# Fitting a nanobody to an AbiEi-domain regulator

A surface built from both helices and loops poses a mixed chemical problem: a binder must cover nonpolar side chains without stranding the polar groups among them. The target here is an alphaproteobacterial transcriptional regulator with the AbiEi antitoxin domain of a type IV toxin-antitoxin system.

Target sequence: MFTDPKLGVIEGKNSGLPWDWGLTMSTPERAILEAMDELPHHESFHTLDMVFESLTTLRPRLISDLLQACQKIKVKRLFFVFADRHDHPWRKRIDPQAFNLGSGDRALIQGGKIHPRYRIMVPEEFVKPEAEHGA

Starting nanobody: QVQLVESGGGLVQAGGSLRLSCAASGSFLFLYNTGWYRQAPGKQRELVAAIFGVGRIKYADSVKGRFTLSRDNAKNTVYLQMNSLKPEDTAVYYCNVEAPRDYWGQGTQVTVSS

This is the structural model for those sequences.
Amino acid sequence: MFTDPKLGVIEGKNSGLPWDWGLTMSTPERAILEAMDELPHHESFHTLDMVFESLTTLRPRLISDLLQACQKIKVKRLFFVFADRHDHPWRKRIDPQAFNLGSGDRALIQGGKIHPRYRIMVPEEFVKPEAEHGA
Amino acid sequence: QVQLVESGGGLVQAGGSLRLSCAASGSFLFLYNTGWYRQAPGKQRELVAAIFGVGRIKYADSVKGRFTLSRDNAKNTVYLQMNSLKPEDTAVYYCNVEAPRDYWGQGTQVTVSS
Repeated sequence: MFTDPKLGVIEGKNSGLPWDWGLTMSTPERAILEAMDELPHHESFHTLDMVFESLTTLRPRLISDLLQACQKIKVKRLFFVFADRHDHPWRKRIDPQAFNLGSGDRALIQGGKIHPRYRIMVPEEFVKPEAEHGA
Repeated sequence: QVQLVESGGGLVQAGGSLRLSCAASGSFLFLYNTGWYRQAPGKQRELVAAIFGVGRIKYADSVKGRFTLSRDNAKNTVYLQMNSLKPEDTAVYYCNVEAPRDYWGQGTQVTVSS
């Protein structure tokens, strides 16, 4: 998925075994992009919506580096669908136009709506902003 | 704060099966490394199986082919299906989440009789 397989990966804690199991851990920035690849078949939009709501402190430089290294157009488009929907402060520091988001429409699911900006089929509620009354 | 509640331990005859569950609250398991450790009396705690992020799974050599680790993200729960149990599998089994500090359950006893 990423051109740099170590980007956003840190050493996990070893269990104290005689040899290193090679356990690694994805940072939240990498983990959420990996999760976008699991949609729609191996993960639900609802579950990821709840997780994305909690991601209030993601690092914009690391996200941007991961997006540049990301080879999957679906993943990048979905990331921005969720990022625009939740509109966390870090989102303002990331320009979708700086990344290759491909062209044309993507039919990811049946029975959804095409997102007007990112042109990927998503559930209807992801096209309408969560804060419908403004503020 | 991550809270972990384990269940599913017990007494079983050799060759039998048990399924351990670990339900988490306070954070989402898929963001972190989650796994099962075990500790037999007088032994060091050892890693049994771990799942990384979206589903990369690693097993200790002693349990490969007999144990299956899985995760249900909607229920925020990780499972360890233990088949073909042997007396040497007898231990207290602990659920662990590295997020990035370690969080541990209280443990569940698994006893495999001859």

All structures and binding effects are computed by modelling, not measured. Numbering is sequential along each chain, not by an antibody scheme. Mutations are always in the binder, and each variant is compared with the baseline, the best design so far. The first baseline, the starting nanobody, cannot be placed reliably on the target.

## 1. Positions 33 and 98

Mutating asparagine 33 to serine in CDR1 and glutamate 98 to arginine in CDR3 reduces predicted binding. One side chain shortens and the other reverses charge, but neither design has a reliable placement from which to infer a cause.

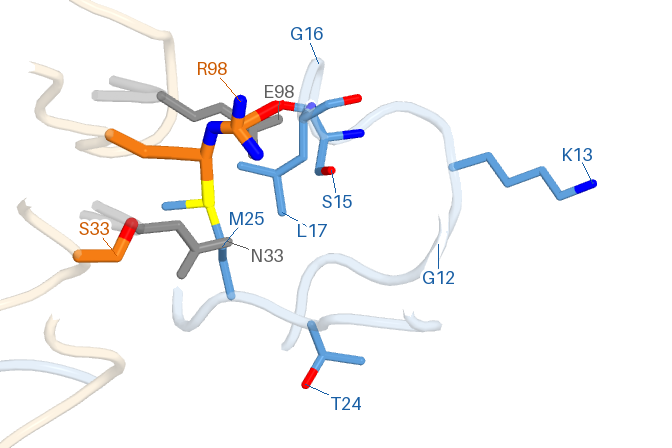
Asparagine 33 to serine and glutamate 98 to arginine (old gray, new orange), with target Ser15, Leu17, Thr24 and Met25 (blue). Throughout, dashed lines are the polar contacts of just the one model drawn; the description keeps to bonds found in a majority of the models.

## 2. Positions 28 and 58

With phenylalanine 28 to isoleucine in CDR1 and lysine 58 to arginine in CDR2, the variant underperforms in silico. Hydrophobicity and positive charge are conserved, and the still uncertain placement offers no explanation.

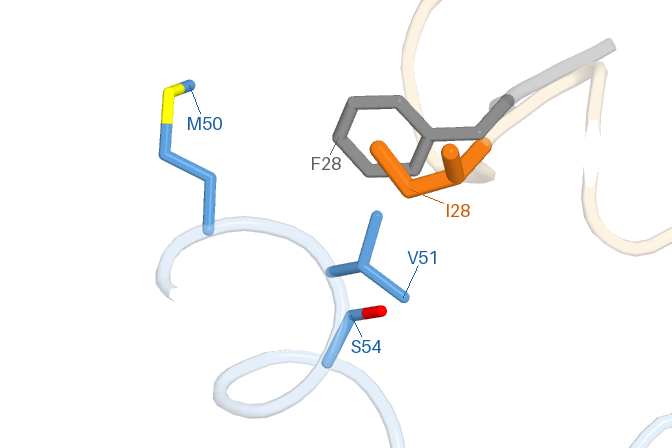
Phenylalanine 28 to isoleucine, with target Met50, Val51 and Ser54.

## 3. Positions 31 and 52

Leucine 31 to asparagine in CDR1, paired with phenylalanine 52 to leucine in CDR2, reduces predicted binding. Both remove nonpolar surface, but no dependable contacts link this to the result. The starting design remains the baseline.

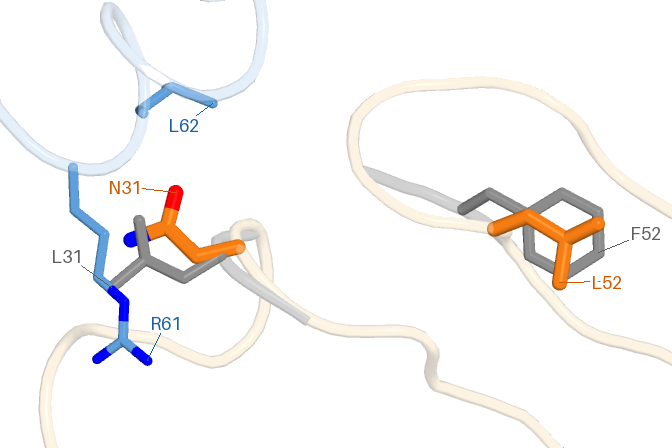
Leucine 31 to asparagine and phenylalanine 52 to leucine, with target Arg61 and Leu62 and the old binder laid onto the new pose.

## 4. Positions 28 and 96

When phenylalanine 28 to tryptophan accompanies asparagine 96 to valine in CDR3, predicted binding is improved. A defined interface emerges: Trp28 rests against the target's helical Met50 and Val51, while Val96 grazes target Pro18 and Trp19. The broad indole plausibly covers this nonpolar patch well, although either mutation could be responsible. Both enter the baseline.

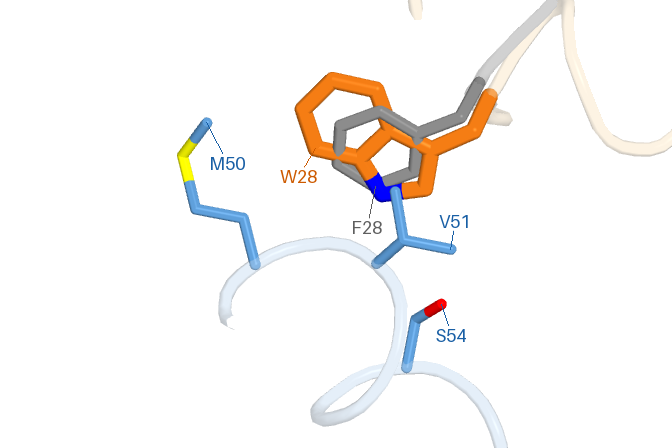
Phenylalanine 28 to tryptophan, with target Met50, Val51 and Ser54.

## 5. Positions 30 and 98

Combining phenylalanine 30 to isoleucine in CDR1 with glutamate 98 to aspartate improves predicted binding greatly, and both are kept. Phe30 met target Ala35, Leu48 and Val51; Ile30 meets only Val51. Asp98 retains target Met25 but gives up Leu17, Trp19 and a hydrogen bond to Ser15.

The gains lie elsewhere. Binder Leu31 reaches target Ile32, binder Tyr32 reaches Pro28, and binder Asn33 moves its hydrogen bond from the Thr24 backbone to that of Ser26. Smaller side chains may let CDR1 settle more closely.

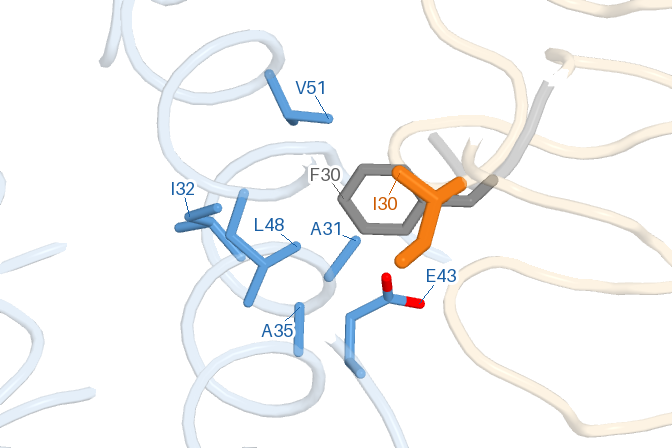
Phenylalanine 30 to isoleucine, with target Ala35, Leu48 and Val51.

## 6. Positions 96 and 97

Valine 96 to tyrosine and valine 97 to leucine, both in CDR3, leave predicted binding essentially unchanged. Neither valine holds a persistent contact in the baseline; Tyr96 only brushes target Ser15 and Leu17, and Leu97 finds no steady partner. The binder shifts, exchanging contacts without evident benefit, and the valines stay.

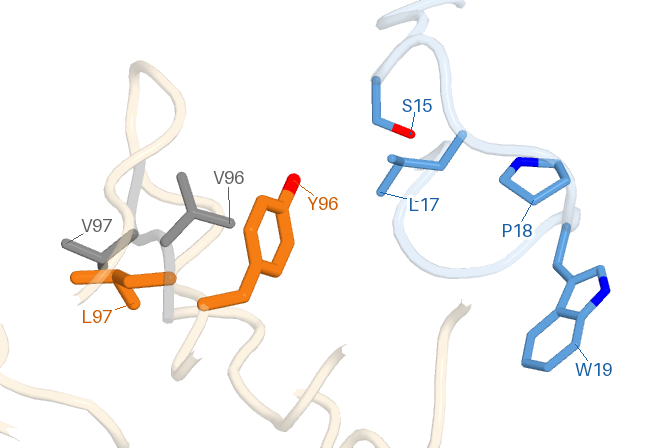
Valine 96 to tyrosine and valine 97 to leucine, with target Ser15, Leu17, Pro18 and Trp19.

## 7. Positions 31 and 33

The variant carrying leucine 31 to tyrosine and asparagine 33 to glutamine underperforms severely in silico and can no longer be placed reliably. Leu31 had nestled against target Ile32, Val51 and Leu55, while Asn33 touched Met25 and hydrogen-bonded to the Ser26 backbone. A bulky phenol may crowd the first site, or a longer amide overshoot the second.

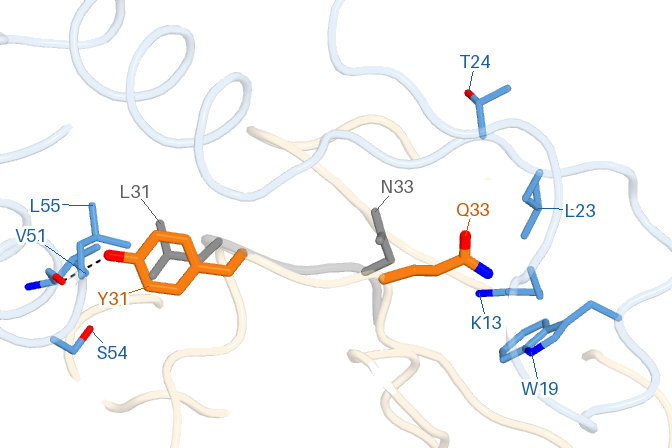
Leucine 31 to tyrosine and asparagine 33 to glutamine, with target Trp19, Thr24, Val51 and Leu55.

## 8. Positions 28 and 98

Tryptophan 28 to histidine with aspartate 98 to glutamate makes little difference to predicted binding, so the baseline stands. His28 still covers target Met50 and Val51, and Glu98 adds Trp19 to the Met25 contact, while neighbouring CDR1 residues trade partners. A smaller ring and a longer acid appear tolerable together.

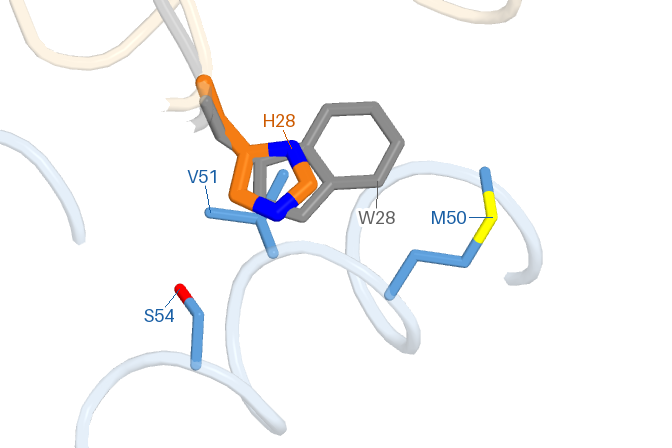
Tryptophan 28 to histidine, with target Met50, Val51 and Ser54.

## 9. Positions 32 and 98

After tyrosine 32 to leucine in CDR1 and aspartate 98 to asparagine, predicted binding is sharply reduced. Leu32 loses the contact with target Pro28, a ring that pairs well with aromatic faces. Asn98 leaves target Met25 for Trp19 and a hydrogen bond to the Ser15 backbone. The binder shifts, and its Ile30, Leu31 and Leu47 each lose a hydrophobic contact, which probably outweighs the new bond.

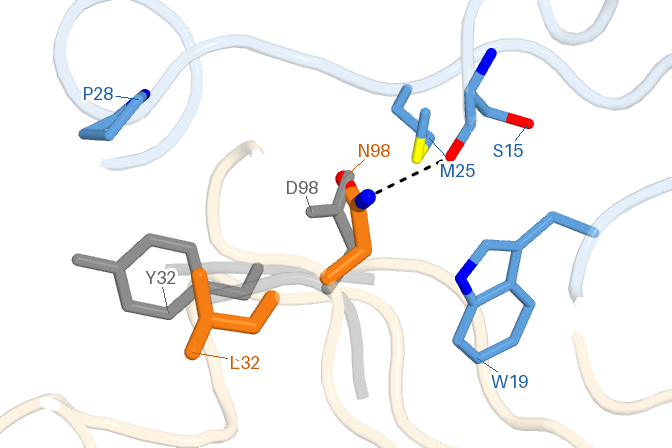
Tyrosine 32 to leucine and aspartate 98 to asparagine, with target Ser15, Trp19, Met25 and Pro28.

## 10. Positions 31 and 59

Leucine 31 to serine, together with tyrosine 59 to valine in CDR2, greatly reduces predicted binding and leaves the placement uncertain. Small, polar serine is a poor substitute against target Ile32, Val51 and Leu55. Since Tyr59 only skimmed target Trp21, position 31 is the likelier cause, though it is not isolated.

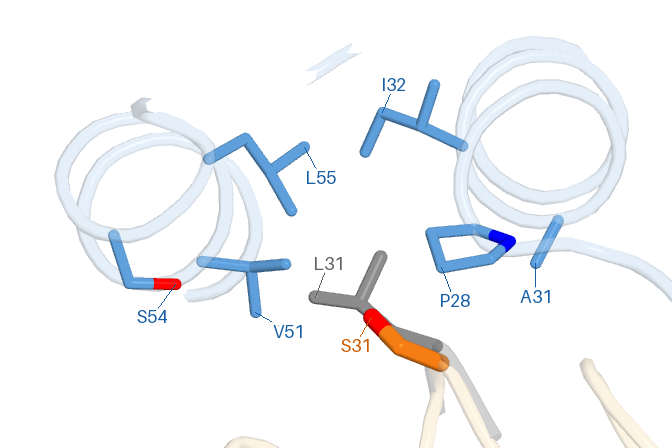
Leucine 31 to serine, with target Ile32, Val51 and Leu55.

## 11. Positions 52 and 102

Introducing phenylalanine 52 to leucine and, in CDR3, aspartate 102 to serine yields a variant that outperforms the baseline in silico and replaces it. Phe52 spanned target Trp19, Leu23 and Met25; Leu52 keeps only Leu23. Ser102, like the aspartate, just grazes target Leu17.

Binder Asp98 now hydrogen-bonds to target Trp19, and binder Asn33 returns to the Thr24 backbone. Binder Leu31 exchanges target Ile32 and Leu55 for Ala31. Removing the ring may let the polar groups approach the target loop differently. Leu52 also appeared in the underperforming variant 3, but with Asn31 and without a defined interface.

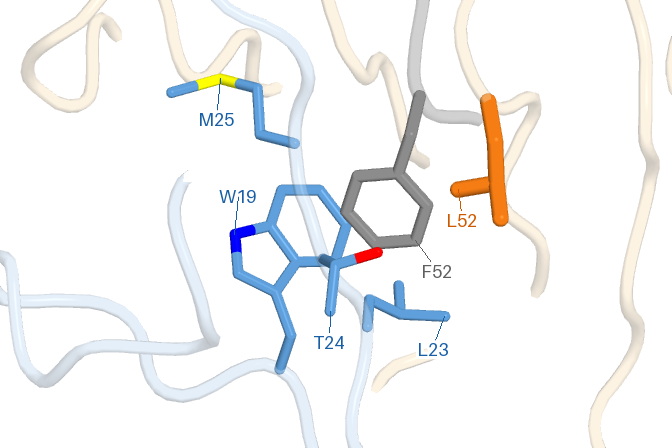
Phenylalanine 52 to leucine, with target Trp19, Leu23 and Met25.

## 12. Positions 32 and 54

With tyrosine 32 to histidine and, in CDR2, valine 54 to phenylalanine, predicted binding falls steeply. His32 loses tyrosine's light contacts with target Met25 and Pro28, while Phe54 meets the same Glu34, Ala35 and Glu38 as valine did. These modest contact changes do not explain so large a loss.

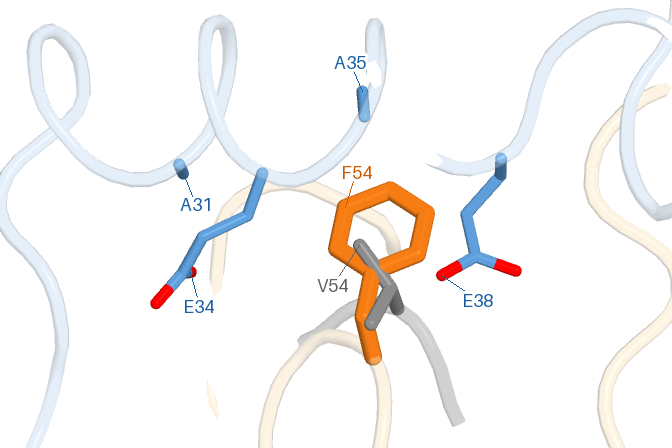
Valine 54 to phenylalanine, with target Glu34, Ala35 and Glu38.

## 13. Positions 28 and 35

The combination of tryptophan 28 to threonine and glycine 35 to tyrosine, both in CDR1, underperforms in silico. Thr28 keeps target Val51 but loses Met50. Gly35 lay lightly against target Trp19, whereas Tyr35 engages Leu17 and Leu23. Its bulk may displace that loop, since binder Tyr37 loses its hydrogen bond to the Pro18 backbone, and binder Leu47 and Asp98 lose their interactions with Trp19.

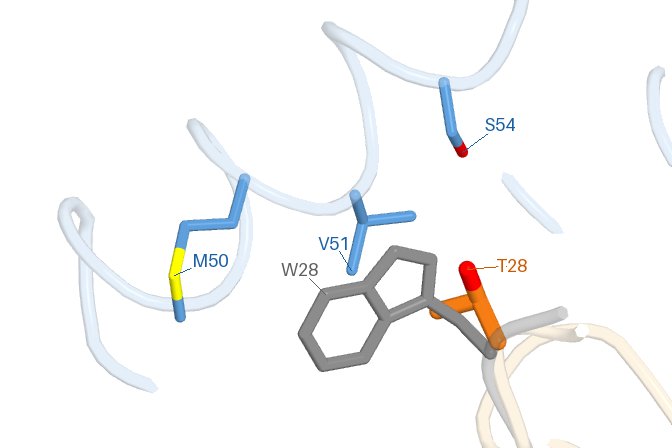
Tryptophan 28 to threonine, with target Met50, Val51 and Ser54.

## 14. Positions 28 and 30

Tryptophan 28 to valine alongside isoleucine 30 to leucine reduces predicted binding markedly. Like threonine, Val28 reaches target Val51 but not Met50. Leu30 trades isoleucine's firm Val51 contact for glancing ones with target Ala35, Glu43, Leu48 and Val51. Hydrophobicity without matching shape seems insufficient here.

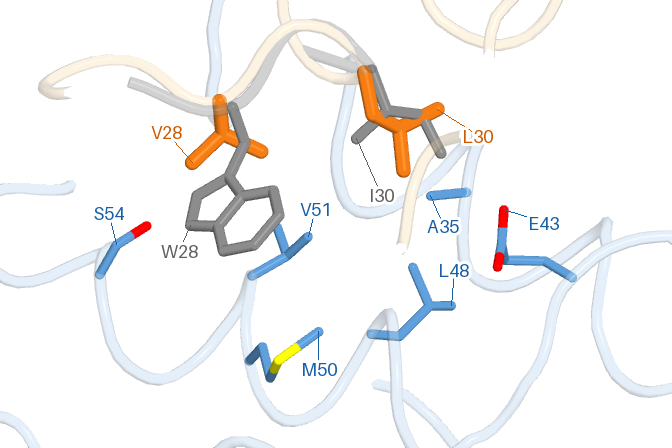
Tryptophan 28 to valine and isoleucine 30 to leucine, with target Ala35, Leu48, Met50 and Val51.

## 15. Positions 31 and 33

On mutating leucine 31 to glutamine and asparagine 33 to histidine, predicted binding drops heavily and the placement becomes unreliable. Glutamine brings a polar amide where leucine met target Ala31 and Val51. Histidine may be unable to reproduce asparagine's fit against target Trp19 and Met25, or its bond to the Thr24 backbone.

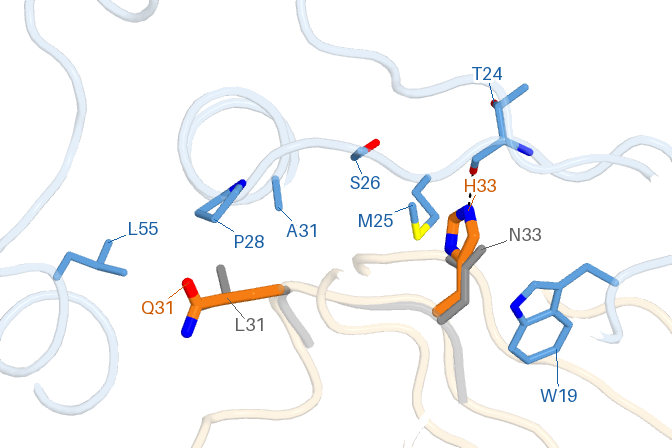
Leucine 31 to glutamine and asparagine 33 to histidine, with target Trp19, Thr24, Met25 and Ala31.

## What the target asks of a binder

Variant 11 is the best design, with a confidently modelled interface and far better predicted binding than the start. Its mutations give Trp28, Ile30, Leu52, Val96, Asp98 and Ser102.

Final sequence: QVQLVESGGGLVQAGGSLRLSCAASGSWLILYNTGWYRQAPGKQRELVAAILGVGRIKYADSVKGRFTLSRDNAKNTVYLQMNSLKPEDTAVYYCVVDAPRSYWGQGTQVTVSS

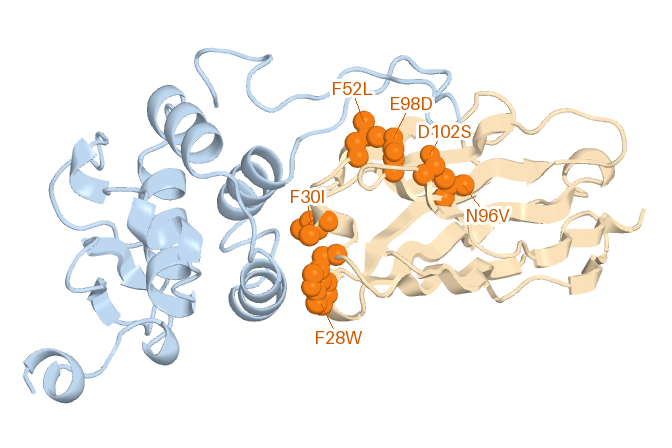
The final complex, with the target pale blue, the binder pale orange and side chains that differ from the start as orange spheres.

On the target's helices, the predictions favor closely fitted nonpolar side chains: binder Trp28 across Met50 and Val51, Ile30 against Val51, and Leu31 against Ala31 and Val51. Histidine appears acceptable at position 28, but a ring alone does not suffice, as the starting phenylalanine shows. Binder Val54 rests beside target Glu34, Ala35 and Glu38, and binder Asn73 hydrogen-bonds to Glu43 in a target loop.

Along the target loop from Leu17 to Met25, the predictions favor short polar groups amid hydrophobic contacts. Binder Asn33 bonds to the Thr24 backbone, Asp98 to Trp19, and Tyr37 to the Pro18 backbone. Binder Leu47, Leu52, Lys58, Ala60 and Trp104 together cover target Leu17, Trp19, Trp21 and Leu23.

Because mutations came in pairs, individual preferences remain inferences. The predictions argue against polar or bulky replacements for binder Leu31, larger residues at 33 and 35, small branched ones at 28, and loss of Tyr32.